Shaping a minibinder against a Bacteroidota phosphohydrolase

The surface this binder covers is a patchwork of helices and loops on a phosphohydrolase from Bacteroidota. It includes tyrosines, isoleucines and prolines, an exposed aspartate and a stretch rich in lysines. Both the structures and the binding changes described here are computed, with nothing measured at the bench.

Target sequence: MNIDPIEIIKRFYSPSGLLYALLVKHSADVANLAVEVVRKHPELGADEQFVREAAMLHDIGVCRTDAPDIYCFGTEPYIRHGFLGAEMLREIGLPMHARVAERHTGTGLTPEVLAEKGIILPPGIYTPQSIEEKIVCFADKFFSKSNPDRMKSPDKIRKSMAKYGEESVKRWDDMYALFG

Starting binder, 71 residues: SFEDMTLDELYEAIKERLERRARRRGESGSMSAEDEAALRRIVRTLFGDNFDLDLEEQSIVIEQLYRFLFR

Structure prediction before any mutation:
């Protein structure tokens, strides 16, 4: 499937707006790192073009959330942005890109994490399963929309994952061993 | 962003998010003076040191506080 992620983003975001600029910069930074991971690890057999597309689209749902510091004035909690992006992508016929979006938060929102943190989502799988889903999830941890000009250190990422629990840290350590 | 805020600024940012969320869910959007005092104590207790939360973590905390204060 030939898709143009920028044209898809423009369907939901004004290209002259601050949110669009922030989203595209963040998504491109994630895409560039994710593609670098694919190229450095050819033994993993990841689909480079799909990884690029999926990384570019992974945060498309942020416009539906309430995060005014990054110019998001929707009504949903920010933690749901992956799920919301997946809904948008499925509506336009991109179910594999939707899986990347709904599975990218933290190191995955397992049923245990959802229960412990009180995160309400419909039944579904919210942890990365495919190699491409894992690569995008991994690359995403290095870049924050709140501080778009900085790349996070692995130690800072690990500290952030610890806030989700021990298993989230273990999943990060596994990803880092595989892709780092 | 909650980063680099004073405790008073953080309190006001959290309060604004909680009240906005309450209005959107069809509830009274104003906090009582008792709930404001409780929120200030919670913010001071939980965030009294340099507390670094990314957007996802902020969202989780806001949802948890909302359920605690508006239920």
């Amino acid at each position: 499937m030939n898709i143009d992620p920028i044209e898809i983003i423009k369907r939901f975001y004004s290209p002259s707006g601050l949110l669009y600029a922030l989203l595209v910069k963040h998504s491109a930074d994630v895409a560039n790192l994710a593609v670098e991971v694919v190229r450095k690890h050819p033994e993993l057999g990841a689909d480079e073009q799909f990884v690029r597309e999926a990384a570019m689209l992974h945060d498309i749902g942020v416009c539906r959330t309430d995060a005014p510091d990054i110019y998001c004035f929707g009504t949903e909690p920010y933690i749901r942005h992956g799920f919301l992006g997946a809904e948008m992508l499925r509506e336009i016929g991109l179910p594999m890109h939707a899986r990347v979006a709904e599975r990218h938060t933290g190191t995955g929102l397992t049923p245990e994490v959802l229960a412990e943190k009180g995160i309400i989502l419909p039944p579904g799988i919210y942890t990365p399963q495919s190699i491409e889903e894992k690569i995008v999830c991994f690359a995403d941890k290095f870049f924050s929309k709140s501080n778009p000009d900085r790349m996070k250190s692995p130690d800072k990422i690990r500290k952030s994952m610890a806030k989700y629990g021990e298993e989230s840290v273990k999943r990060w350590d596994d990803m880092y061993a595989l892709f780092g | 962003s909650f980063e680099d805020m004073t405790l008073d600024e953080l309190y006001e940012a959290i309060k604004e998010r909680l009240e906005r969320r309450a209005r959107r869910r069809g509830e009274s959007g104003s906090m009582s003076a008792e709930d404001e005092a409780a929120l200030r104590r919670i913010v001071r207790t939980l965030f009294g040191d340099n507390f670094d939360l990314d957007l996802e973590e902020q969202s989780i905390v806001i949802e948890q506080l909302y359920r605690f204060l508006f239920r």

Each step alters the template, meaning the best design so far. Replacements are always in the binder.

What happens with L55E, in the binder's third helix? Prediction: binding is sharply reduced, and the template stays. L55 rests against the target's I70 and Y78, whereas the glutamate variant has no reliable modelled position on the target. A charged group is probably a poor substitute for leucine against these largely nonpolar side chains.

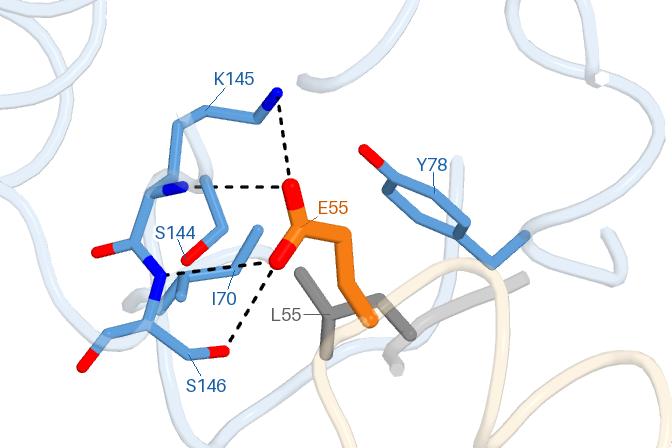
L55E near target I70, Y78 and K145, with the old side chain gray, the new one orange and target residues blue. In every panel, a dashed line is a polar contact in that particular model; the text follows the consensus of the predictions, so the two can differ.

How does F2W, in the binder's opening loop, fare? Prediction: binding is improved, and this becomes the template. Both rings only graze the target's D69. Elsewhere, binder R17 gains a hydrogen bond to the backbone of target D66, while binder S1 loses one to D69. These contacts offer no clear explanation.

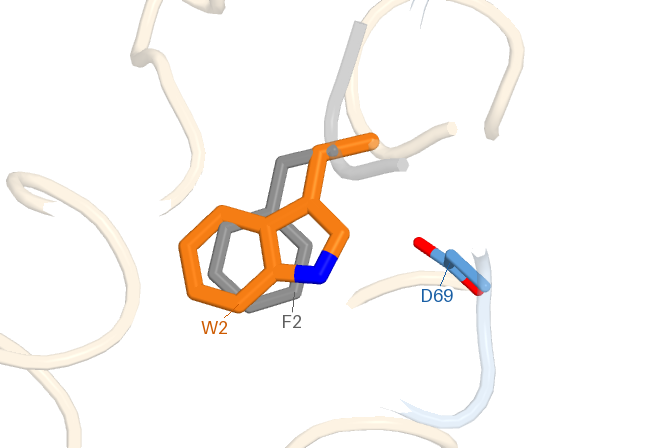
F2W beside target D69.

What comes of combining A33G, E56D, Q64E and R71Q? Prediction: a gain in binding, so all four are carried forward. In the third helix, E56 lies against the target's Y78, I79, H81 and T105, close to the negative charge of D140. The shorter aspartate keeps to Y78 and I79, which may relieve repulsion. Position 64 only brushes the target, positions 33 and 71 make no lasting contact, and binder D54 loses its hydrogen bond to target S160. No single replacement can take the credit.

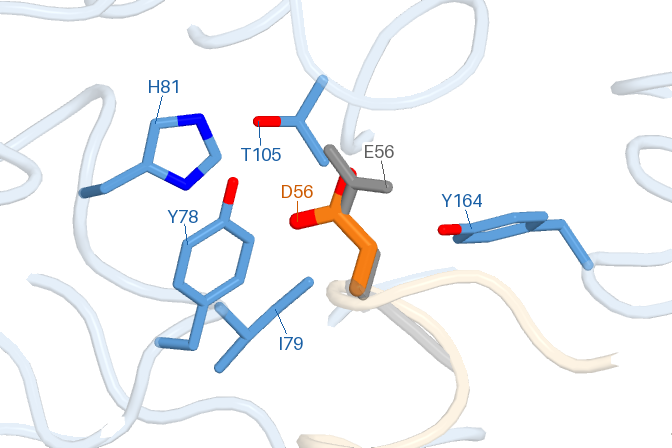
E56D with target Y78, I79, H81, T105 and Y164.

Does Q71R, restoring the binder's original last residue, matter? Prediction: binding is essentially unchanged, and the template keeps Q71. Neither side chain holds on to the target, suggesting that the previous gain comes from among the other three replacements.

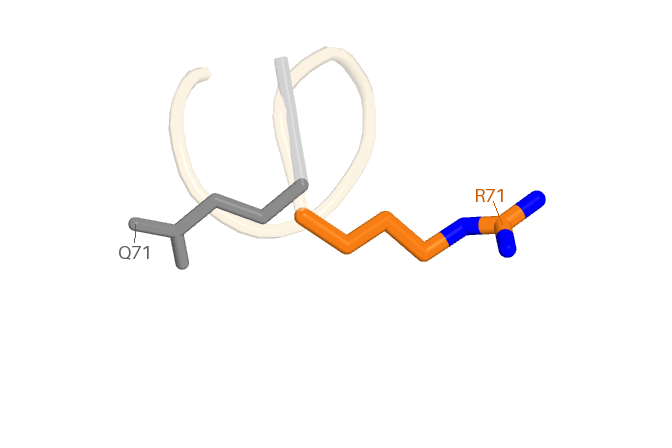
Q71R, with no target residue near enough to draw.

What about S59A, in the third helix? Prediction: a large loss of binding, so serine stays. S59 nestles against the target's Y78 and I79 and hydrogen-bonds to their backbone. Alanine still touches both but has no hydroxyl to make those bonds, and binder D56 also loses its hold on the pair. New packing elsewhere does not compensate. The hydrogen bonds likely anchor this helix.

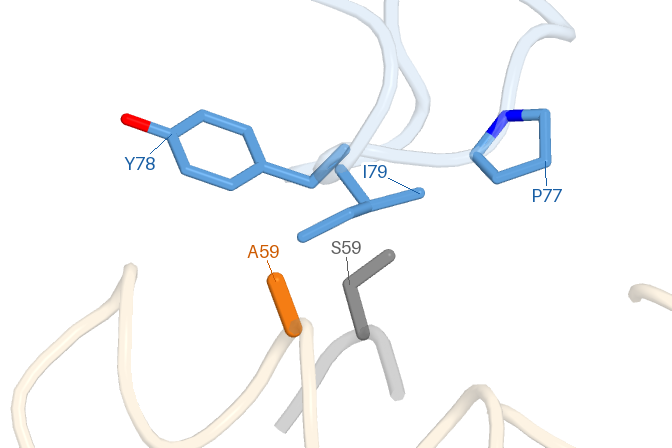
S59A with target P77, Y78 and I79.

What does the charge reversal R20E do in the first helix? Prediction: it is deleterious to binding and is not kept. R20 forms a salt bridge with the target's D66, while glutamate finds no steady partner. Binder R17 picks up a bridge to D66, but apparently cannot make up for an acid replacing a well-placed positive charge.

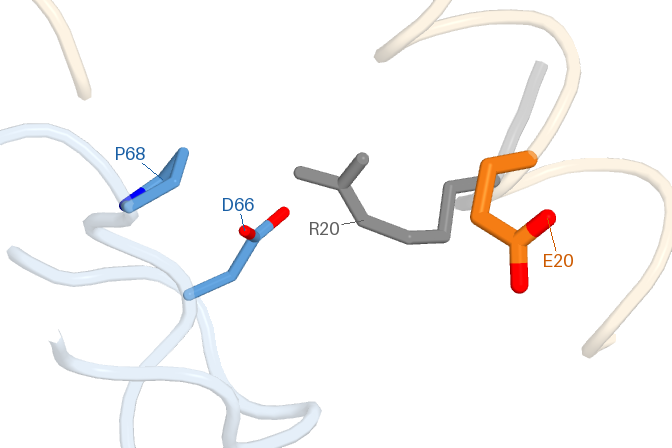
R20E near target D66 and P68.

How do R21S, L55D, D56W and E63L work together? Prediction: the variant is expected to be a much weaker binder and is set aside. In the template, R21 grazes the target's P77, E63 leans on it, L55 touches I70, Y78 and K145, and D56 sits against Y78 and I79. The variant has no dependable binding arrangement. Another acid at 55 echoes L55E, though the bulky tryptophan or the other replacements could also contribute.

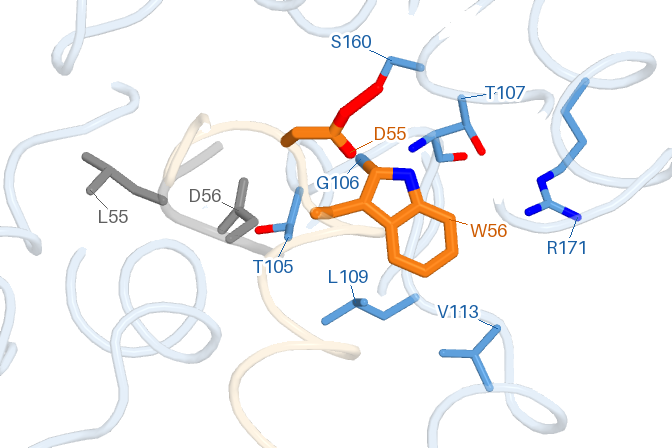
D56W and L55D, with target residues including T105, L109, V113 and S160.

What is the effect of E57Y, in the third helix? Prediction: binding is greatly reduced, and glutamate is retained. E57 hydrogen-bonds to the target's S160, lies along K163 and forms a salt bridge with that lysine. Tyrosine keeps only the packing. Binder D54 now bonds to S160, and F51 takes over from L53 against K163, but this site seems to need the charge pairing as well.

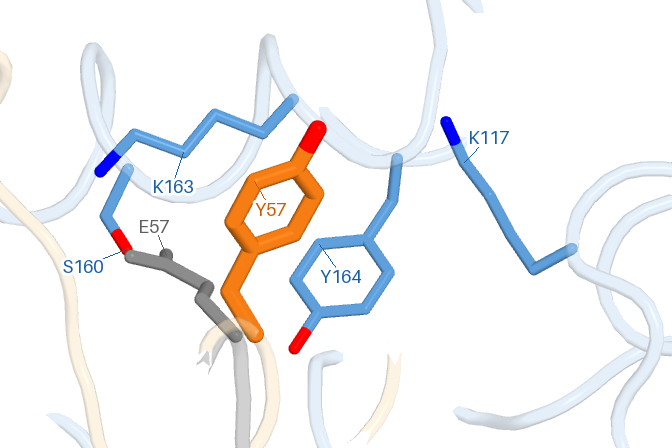
E57Y among target K117, S160, K163 and Y164.

Where do L53V, L55A, E57D and Q58V lead? Prediction: to a large loss of binding, leaving the template as it is. The binder shifts on the target. Position 53, in the loop before the third helix, leaves the target's K163 for a backbone hydrogen bond with N147. A55 still touches Y78 and gains a backbone bond with S146, but no longer reaches I70. D57 keeps the bond to S160 without the salt bridge to K163, and position 58 loses its faint touch on D69. Shorter side chains may fall short of their partners, although their effects cannot be separated.

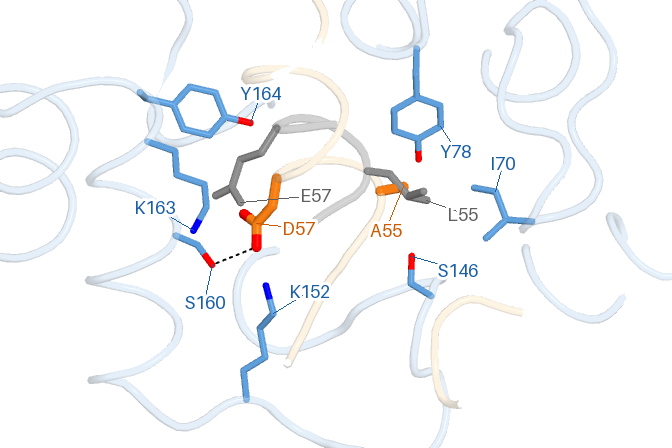
L55A and E57D, with target residues including I70, Y78, S146, S160 and K163.

What follows from pairing D56Y with S59M? Prediction: the pair is strongly deleterious to binding and is dropped. Both original residues fit against the target's Y78 and I79, and with the larger ones no trustworthy complex emerges. Crowding is plausible, as is the loss of the serine's hydrogen bonds, which methionine's side chain cannot reproduce.

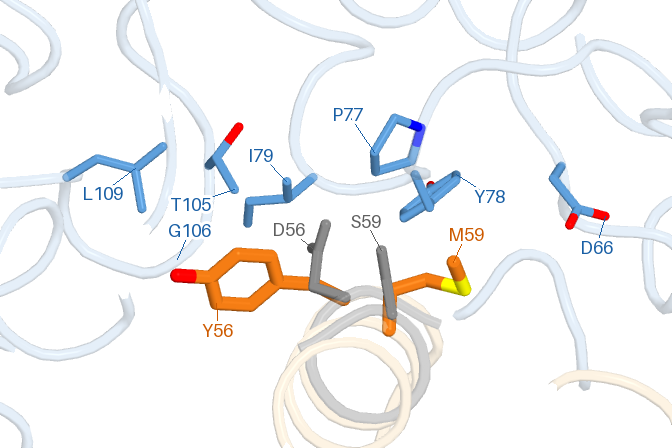
D56Y and S59M, with target residues including P77, Y78, I79 and T105.

How does R24H, in the first helix, turn out? Prediction: this is expected to be a stronger binder, and it becomes the template. R24 forms a salt bridge with the target's D66, hydrogen-bonds to the backbone of G74 and touches T75. Histidine instead lies against D66 and T75 and bonds to the T75 backbone. Binder R20 now also packs against D66 and P68, and R21 against P77, while R17 loses its bond to D66 and L55 its contact with K145. The compact ring may let the helix settle more snugly, outweighing the lost salt bridge.

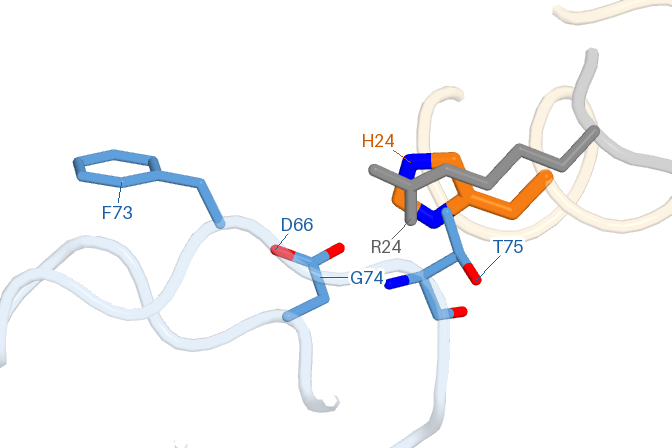
R24H with target D66, F73, G74 and T75.

What results from D52E, D54E, L55S and E63K? Prediction: binding falls steeply, and none is adopted. In the template, the loop residues D52 and D54 form salt bridges with the target's K156 and K152, L55 covers I70 and Y78, and E63 touches P77. The variant cannot be placed on the target with confidence. The loop keeps its charges, so losing the leucine is a natural suspect, but this step does not isolate it.

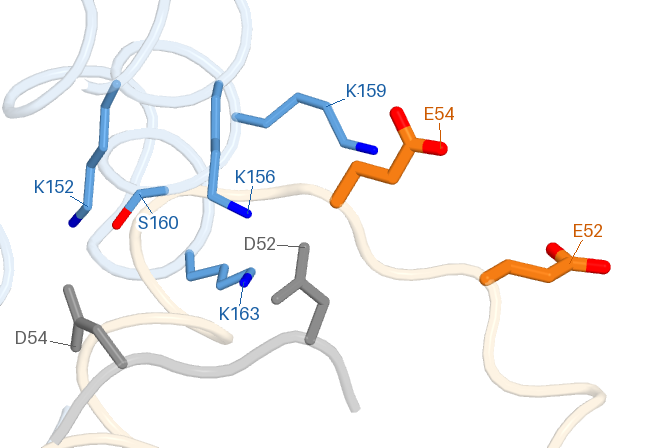
D54E and D52E laid onto the earlier design's pose, near target residues including K152, K156 and K163.

And R20N, D56E, E57Y and E64D together? Prediction: a heavy loss of binding, with no change of template. N20 gives up the target's D66 and P68, although binder R21 now bridges to D66. E56 again reaches H81 and T105, near the like charge of D140. Y57 bonds to K117 and packs against K163 and Y164, but lacks the S160 bond and the salt bridge. Position 64 still only skims K117. E57Y is costly even alone, and the others may add to the loss.

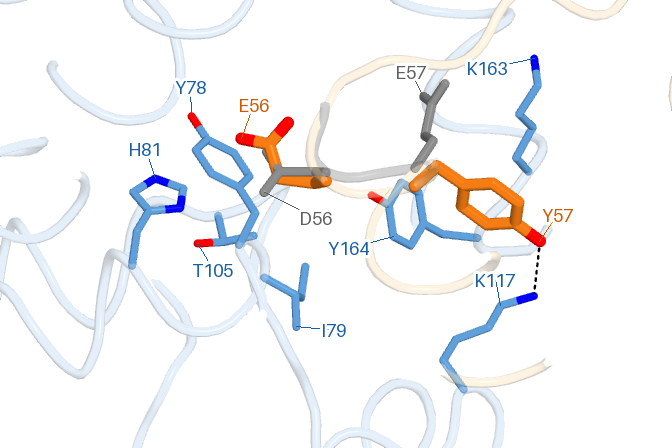
D56E and E57Y, with target residues including Y78, H81, T105, K117 and K163.

What do I42R and F47K do in the second helix? Prediction: they are jointly beneficial to binding, and both join the template. Two hydrophobic side chains become positively charged, yet neither position has a lasting target contact before or after. The interface contacts do not explain this result.

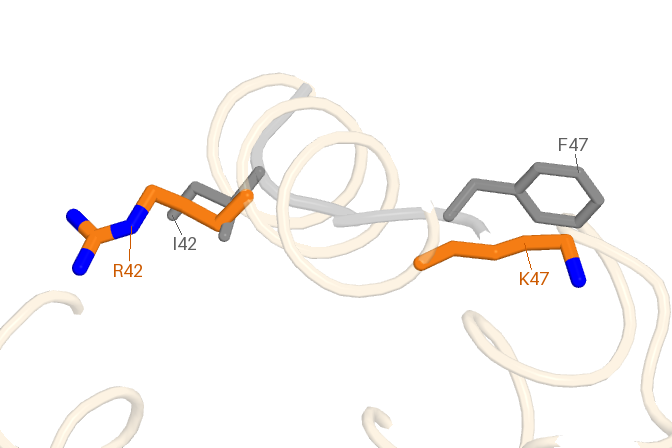
I42R and F47K, with no target residue close enough to show.

What is the outcome of E57R with S59D? Prediction: binding is severely reduced, and the pair is discarded. R57 lies against the target's K163 and Y164, but loses the S160 bond and puts a positive charge beside the lysine. D59 keeps hydrogen bonds to the backbone of Y78 and I79 and also touches P77. Further along the helix, binder I60, E63 and R67 lose contact with I119, P77 and G118, respectively. The charge reversal is a likely cause, though aspartate at 59 may share the blame.

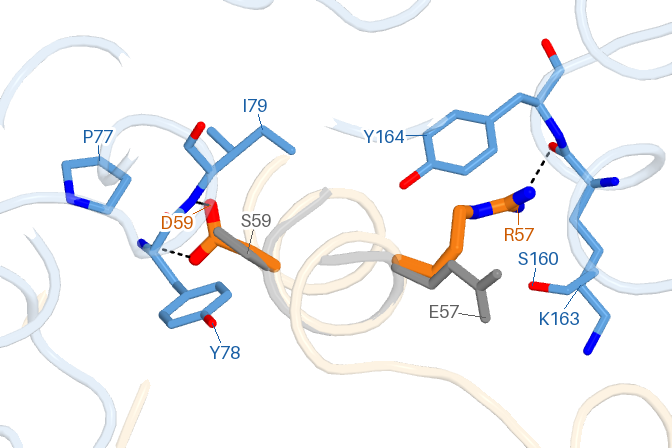
S59D and E57R, with target residues including Y78, I79, S160 and K163.

The best design overall carries F2W, R24H, A33G, I42R, F47K, E56D, Q64E and R71Q. It is predicted to bind far better than the starting binder, with a confidently modelled interface.

Final binder: SWEDMTLDELYEAIKERLERRARHRGESGSMSGEDEAALRRRVRTLKGDNFDLDLDEQSIVIEELYRFLFQ

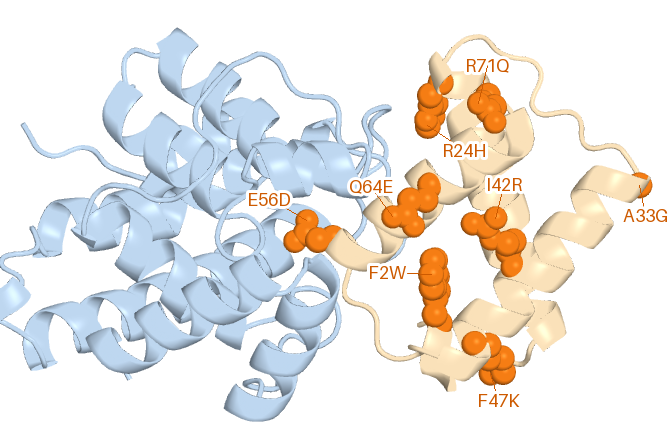
The final complex, with the target pale blue, the binder pale orange and side chains that differ from the start as orange spheres.

For this target, the predictions favor an interface built on the binder's third helix: a hydrophobic leucine at 55 against the target's I70 and Y78, a small hydrogen-bonding serine at 59 against the backbone of Y78 and I79, and glutamate at 57 to reach S160 and K163. A short aspartate at 56 appears suitable, though it is never tested alone. Binder I60 adds packing against I79, I119 and Y164, also without a test of its own, and the acidic loop residues D52 and D54 face the target's lysines.

On the binder's first helix, the predictions favor a positive arginine at 20 for the target's D66 and a compact histidine at 24 against T75. They argue against charged or polar residues at 55, an acid at 20, and giving up either the salt bridge at 57 or the hydroxyl at 59. Bulky residues at 56 also look risky, although that evidence comes only from combined replacements.